Client: The target is the DUF4248 domain-containing protein from Bacteroides heparinolyticus.

Target sequence: MKSMKNFAEPDEVESWPVRPYSKSVLACAYAPEIGERSALNRLSRWLRQNTLLYQRLLQASYRPTQQIFTSKQVELIFEYLGRP

Starting nanobody, numbered sequentially along the chain: QVQLQESGGGLVQAGGSLRLSCAASGSTDSINGMGWYRQAPGKEREFVAGINGFGSTNYADSVKGRFTISRDNDTVYLQMNSLKPEDTAVYYCAAADFPNILHEGIQLYWGQGTQVTVSS

This is the structural model for those sequences.
């Protein structure tokens, strides 16, 4: 569930611009209610579960051992998963 | 396994409203994205609306402004306002072990469907 922000915080309308993010930061954003290891495991499962997404990530040089997503990889993730 | 049960379909006059519900049961822990597809006679099944586990929604252009999807845990709802005869179809609940039900490359769980008929 996304947190509510008051009207004095307009950057939440444009939160999560396309740019590099650490894998752990993005994984936890998608699963704020569980621990980091579980969040990373869930994100990794989702990336593999959609075969088209996974193929496009590999074409964008994704490796499962990466710690940081590139801007192109983030763009693909947001296209398929939506923003956190 | 995951079972999806739709309800709320029926016959309504053009301009009217219906509210569809879909409850997921069984091994639901991995389900994230849920939503609705529809299939009119002689046409392919098409996406209508989806909602993911983060609250983000997406709608087919043909229903934007008229339909509203919402979710309470493992139950998803579709509020259908200003119905047109073109909305006549079997509406299928869909769910995925993935944040949305829109993109190719994922397997979807399907309900049995509920008939919506909009008369002029």
């Amino acid at each position: 569930m996304k947190s509510m922000k008051n009207f004095a915080e307009p950057d939440e309308v444009e939160s999560w611009p396309v740019r590099p993010y650490s894998k752990s930061v993005l994984a936890c954003a998608y699963a704020p209610e569980i621990g980091e290891r579980s969040a990373l495991n869930r994100l990794s499962r989702w990336l593999r579960q959609n075969t088209l997404l996974y193929q496009r990530l590999l074409q964008a040089s994704y490796r499962p051992t990466q710690q940081i997503f590139t801007s192109k990889q983030v763009e693909l993730i947001f296209e398929y998963l939506g923003r956190p | 396994q995951v079972q999806l049960q739709e309800s709320g379909g029926g016959l309504v006059q053009a301009g009217g409203s219906l509210r569809l519900s879909c409850a997921a049961s069984g091994s639901t822990d991995s389900i994230n994205g849920m939503g609705w597809y529809r299939q009119a006679p002689g046409k392919e099944r098409e996406f209508v609306a989806g909602i993911n586990g983060f609250g983000s929604t997406n709608y087919a252009d043909s229903v934007k402004g008229r339909f509203t999807i919402s979710r309470d845990n493992d139950t998803v709802y579709l509020q259908m306002n200003s119905l047109k005869p073109e909305d006549t179809a079997v509406y299928y609940c869909a769910a995925a072990d993935f944040p949305n039900i829109l993109h190719e490359g994922i397997q979807l769980y399907w309900g049995q469907g509920t008939q919506v008929t909009v008369s002029s």

Consultant: Every structure and binding outcome here is computed, and none is measured.

Client: Binder F54, in CDR2, rests against target Y30 and W46, and I106, in CDR3, against target N50. Would F54G+I106H be a step backward?

Consultant: No, a predicted step forward, and it becomes the current lead. G54 makes a backbone-to-backbone hydrogen bond with target Y30, while H106 only grazes Q49. Binder D29, N32 and N52 gain hydrogen bonds, though F98 and G105 lose contacts. Removing the ring may let CDR2 settle closer, but neither edit is tested alone.

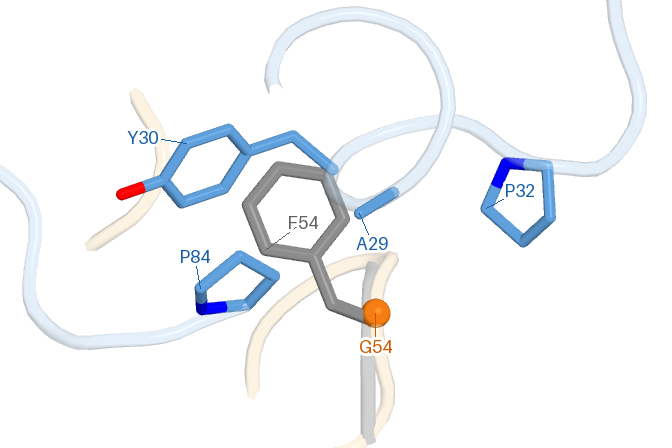
F54G near target Y30 and P32, with the old binder overlaid on the new pose: old side chain gray, new orange, target blue. These views use one predicted model apiece and draw its polar contacts as dashes; the text goes by what most predictions agree on, which may be fewer bonds.

Client: Binder F98, in CDR3, packs against target W46, N50, Y80 and L81. Suppose someone swaps in F98W. Is that an upgrade?

Consultant: No, more of a wash in the predictions, so the lead stays. Tryptophan touches the same residues, suggesting that this largely hydrophobic patch accepts either ring.

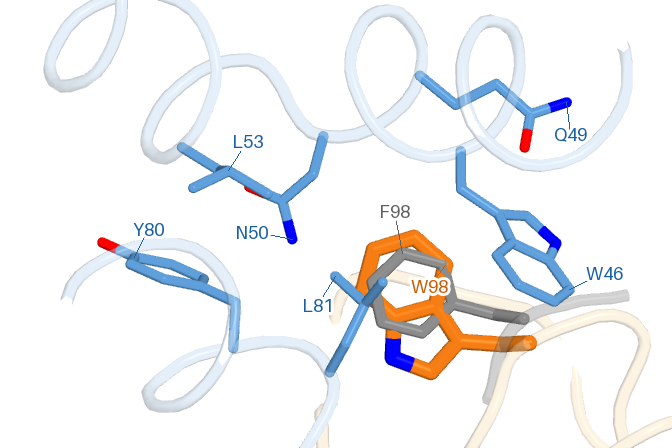
F98W among target W46, N50, Y80 and L81.

Client: In CDR1, D29's backbone bonds to target R42, while N32 bonds to Y30's backbone and touches W46. S56 bonds to the backbone of target R83 and P84, and P99 packs against Y30, W46 and L81. Does D29W+N32F+S56Q+P99L improve binding?

Consultant: No, predicted binding is far worse, with no reliable placement on the target. Larger side chains may crowd these contacts, and losing proline may loosen CDR3, but no single edit can be blamed.

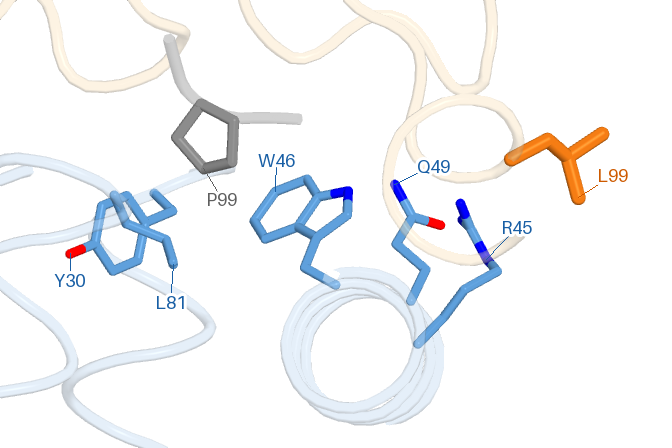
P99L overlaid on the lead's pose, near target Y30, W46 and L81.

Client: Binder T57 has no consistent contact, and F98 sits against target W46, N50, Y80 and L81. Would T57F+F98L tighten or loosen the grip?

Consultant: Loosen it greatly, by prediction. F57 reaches target N6 and F7, but L98 keeps only W46. Binder D97 loses its salt bridge to R45 and a hydrogen bond to W46. Leucine probably fills the patch poorly, though T57F may share the blame.

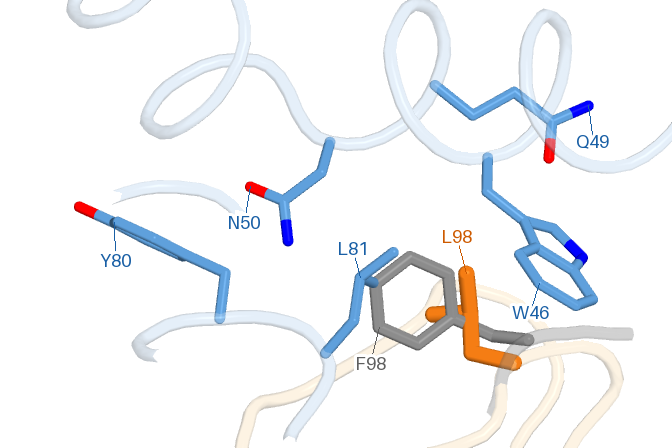
F98L beside target W46, Y80 and L81.

Client: Binder H103 bonds to the backbone of target E79 and leans on Y80. Is H103L a gain or a loss?

Consultant: Seemingly neither in the predictions, so it is not kept. L103 has no lasting contact, and binder N52 picks up target P84. D97 loses the same interactions as last round, which suggests that their loss alone does not explain that drop.

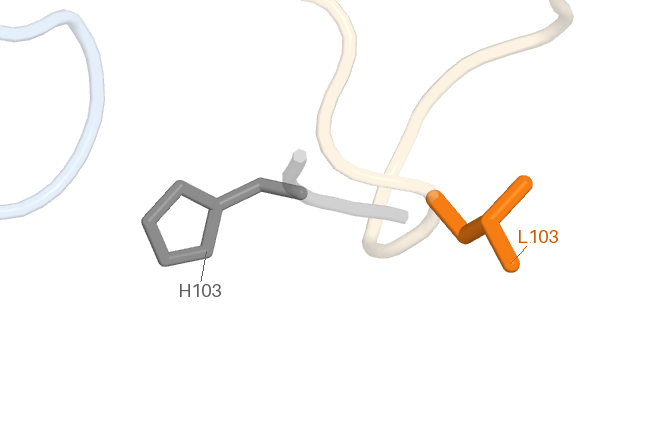
H103L with the old binder overlaid on the new pose and no target residue close enough to draw.

Client: Binder S30 brushes target R42 and R45, G53 brushes Y30 and P32, T57 is free, and F98 covers the W46 patch. Does S30R+G53E+T57S+F98L undermine the current lead?

Consultant: Yes, severely in the predictions, and no trustworthy pose emerges. Arginine could be repelled by the target's arginines, glutamate may not fit where glycine does, and leucine again removes the ring. These possibilities cannot be separated.

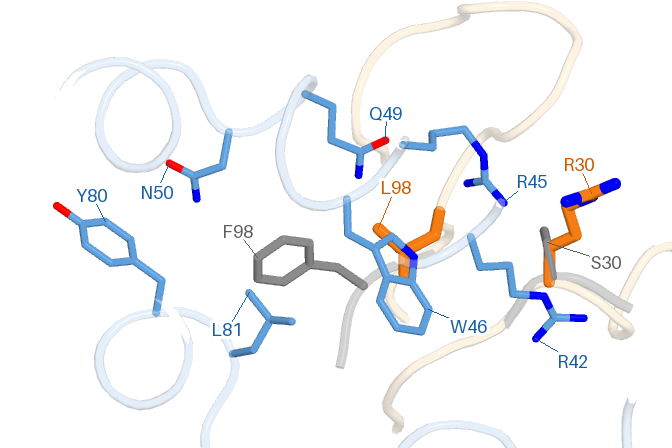
F98L and S30R overlaid on the lead's pose, near target R42, R45 and W46.

Client: Binder L102, in CDR3, makes no steady contact. Would L102R be a step backward?

Consultant: No, a predicted step forward, and it joins the lead. R102 makes no steady contact either, and binder N100 trades a hydrogen bond to target L81 for packing against it. The contacts do not explain the gain, though arginine may suit an exposed position better.

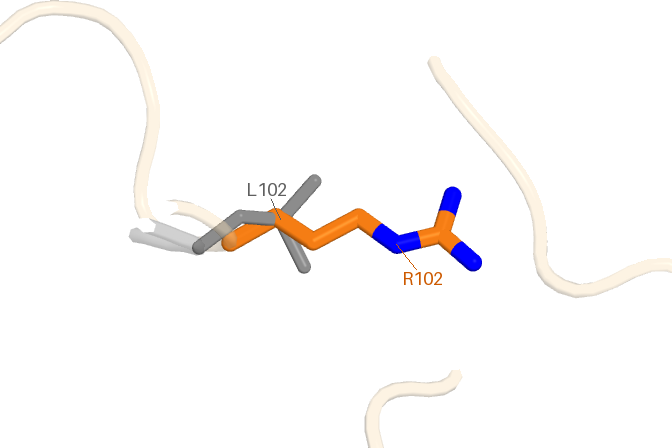
L102R, with no target residue close enough to draw.

Client: In this lead, binder H103 just packs against target Y80. Would H103L be an upgrade now?

Consultant: No, another predicted wash, and the lead stands. Leucine keeps the Y80 contact, so histidine's polar ring seems dispensable. Binder N52 gains target P84, and H106 bonds to target N50 while E104 lets go of it.

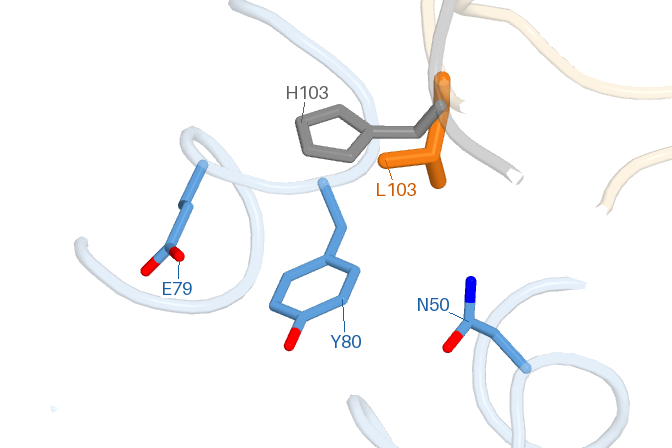
H103L near target N50, E79 and Y80.

Client: Binder I31 grazes target R42, and N32 bonds to Y30's backbone and touches W46. Does I31W+N32Y make it bind better?

Consultant: No, it is predicted to bind far worse. Neither new ring finds a stable contact. Binder D29, G54 and S56 lose hydrogen bonds to target R42, Y30 and P84 respectively, although N52 gains one to L81. The added bulk may displace both CDR1 and CDR2.

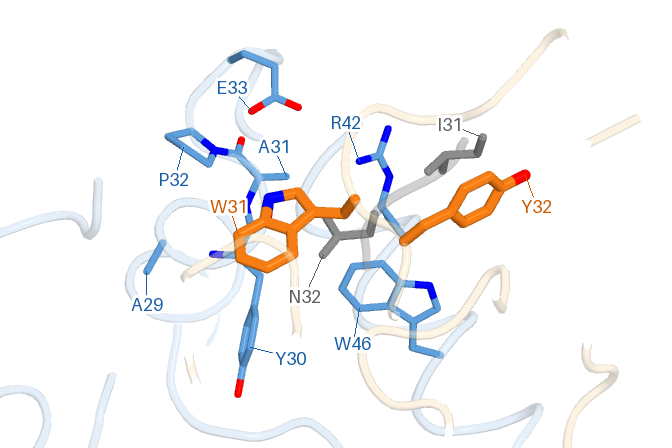
N32Y and I31W near target Y30, R42 and W46.

Client: Binder N32 holds target Y30 and W46, S56 holds R83 and P84, and F98 touches W46, Q49, Y80 and L81. Q107 is free. Would N32I+S56K+F98Y+Q107P tighten or loosen the grip?

Consultant: Loosen it sharply, by prediction, leaving no dependable pose. Isoleucine's side chain cannot hydrogen bond, lysine brings positive charge toward target R83, and proline restricts the backbone. Any of these, or tyrosine's hydroxyl, could contribute.

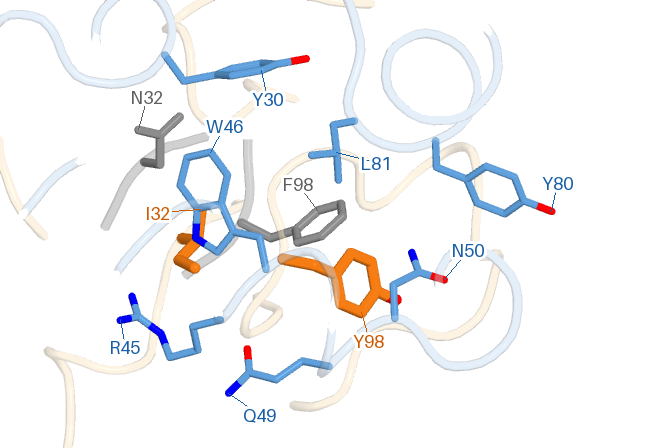
F98Y and N32I near target Y30, W46 and Y80.

Client: With binder N32 against target Y30 and W46, and H103 against Y80, is N32I+H103N a gain or a loss?

Consultant: Seemingly a large loss, with no convincing predicted pose. Since position 103 tolerates leucine, I suspect N32I and the loss of a polar side chain beside target Y30. H103N is untested alone, however.

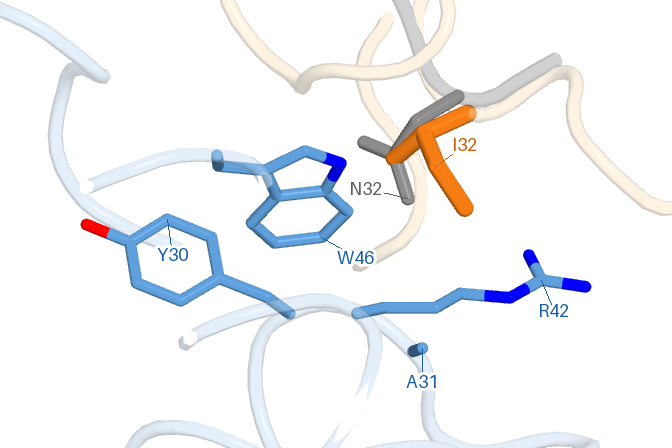
N32I near target Y30, R42 and W46.

Client: Binder S30 skims target R42, F98 covers W46, Q49, Y80 and L81, H103 touches Y80, and H106 skims Q49. Does S30I+F98W+H103L+H106V undermine the lead?

Consultant: No, it builds on it in the predictions, and all four edits carry forward. W98 adds target N50 and a hydrogen bond to Y80's backbone, which phenylalanine's ring cannot donate. L103 keeps Y80, I30 still skims R42, V106 has no regular contact, and binder E104 loses its bond to N50. Tryptophan may help, but F98W and H103L were each neutral on earlier leads, so the credit belongs to the combination.

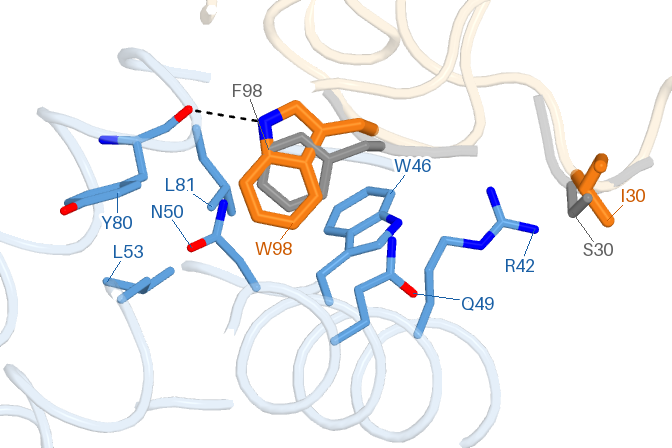
F98W and S30I near target R42, W46 and Y80.

Client: Binder D29 bonds to target R42 through its own backbone. Would D29S be a step backward?

Consultant: No, the predictions have it standing still, so D29 stays. Serine keeps the same backbone bond, suggesting that the negative charge adds little.

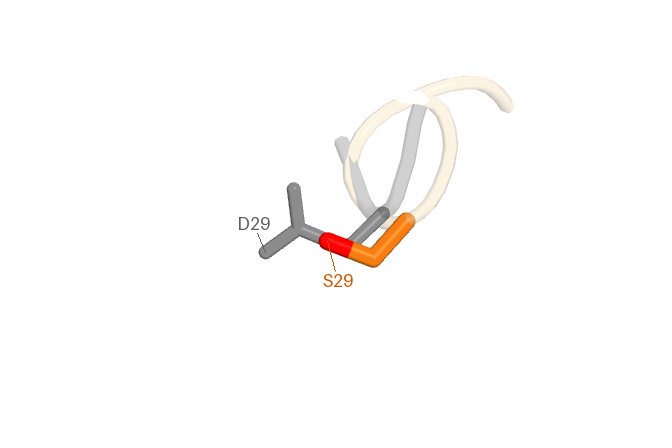
D29S, with no target residue close enough to draw.

Client: Binder G54 pairs its backbone with that of target Y30. Would swapping in G54D be an upgrade?

Consultant: No, a steep predicted downgrade, with no credible pose. This edit stands alone, so it is telling. The close backbone approach probably depends on glycine's size or flexibility, and aspartate may also force a charge against the target's backbone oxygens.

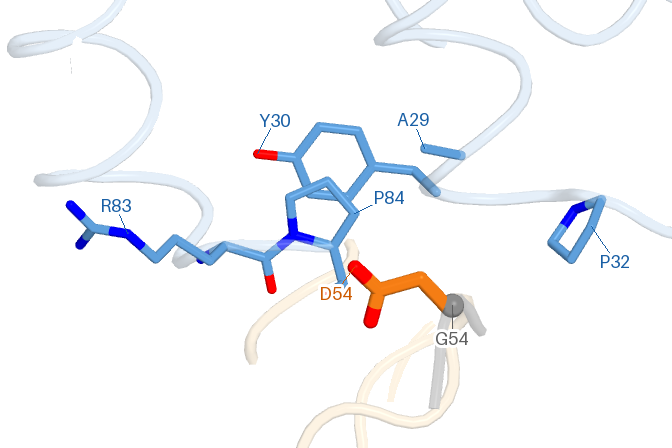
G54D overlaid on the lead's pose, near target Y30, P32 and P84.

Client: Binder N32 and G54 both bond to target Y30, N58 is free, and W98 spans W46, Q49, N50, Y80 and L81. Does N32I+G54F+N58K+W98Y improve binding?

Consultant: No, predicted binding falls a long way, and the placement is uncertain. Both bonds to target Y30 are put at risk, as is tryptophan's bond to Y80. The starting design accommodates F54, so its return need not be the whole cause.

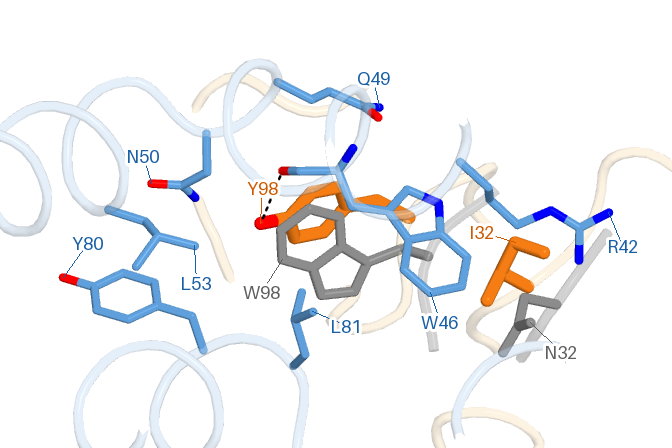
W98Y and N32I near target R42, W46 and Y80.

Client: Binder N52 bonds to target R83's backbone and touches P84, while G53 brushes Y30 and P32. N32 holds Y30 and W46, and W98 fills the W46 patch. Would N32V+N52Y+G53F+W98I tighten or loosen the grip?

Consultant: Loosen it greatly, the predictions say, again without a reliable pose. New rings may crowd CDR2, while valine and isoleucine give up polar and aromatic contacts. Their separate effects are unknown.

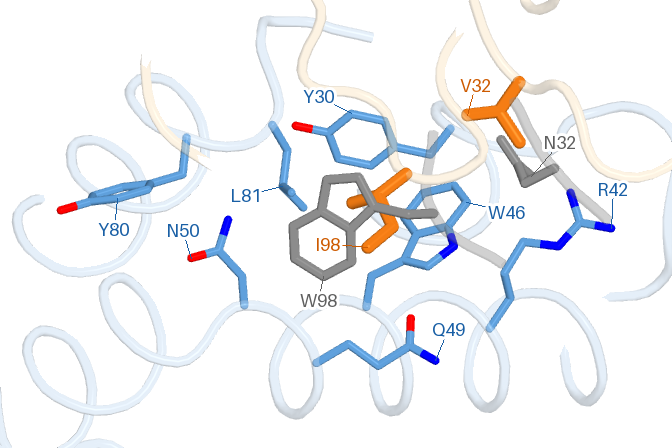
W98I and N32V near target Y30, W46 and Y80.

Client: Which design comes out best, and what does this target want?

Consultant: The round 12 design, predicted to bind far better than the start, with a confidently modelled interface. It carries S30I+F54G+F98W+L102R+H103L+H106V.

Final sequence: QVQLQESGGGLVQAGGSLRLSCAASGSTDIINGMGWYRQAPGKEREFVAGINGGGSTNYADSVKGRFTISRDNDTVYLQMNSLKPEDTAVYYCAAADWPNIRLEGVQLYWGQGTQVTVSS

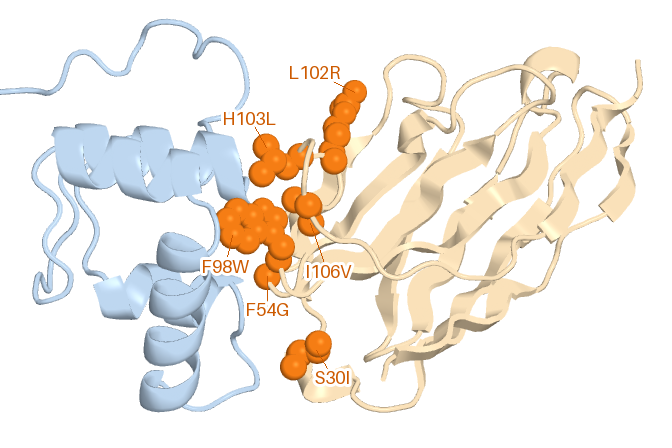
The final complex, with the target pale blue, the binder pale orange and side chains changed from the start as orange spheres.

The predictions favor phenylalanine or tryptophan at binder position 98, against target W46, Y80 and L81. Around it, P99 packs on Y30, W46 and L81, N100 touches L81, and D97 pairs its charge with R45. They also favor small or polar residues that meet the target's backbone: N32 and G54 at Y30, and N52 and S56 at the R83 end of the chain. Arginine is preferred to leucine at binder 102, for unclear reasons, while 29 accepts aspartate or serine and 103 histidine or leucine.

The clearest thing to avoid is aspartate at binder 54. The predictions also disfavor hydrophobic or bulky replacements for N32, side chains at 53, longer ones at 56, and leucine, isoleucine or tyrosine at 98, though that evidence comes only from combined edits.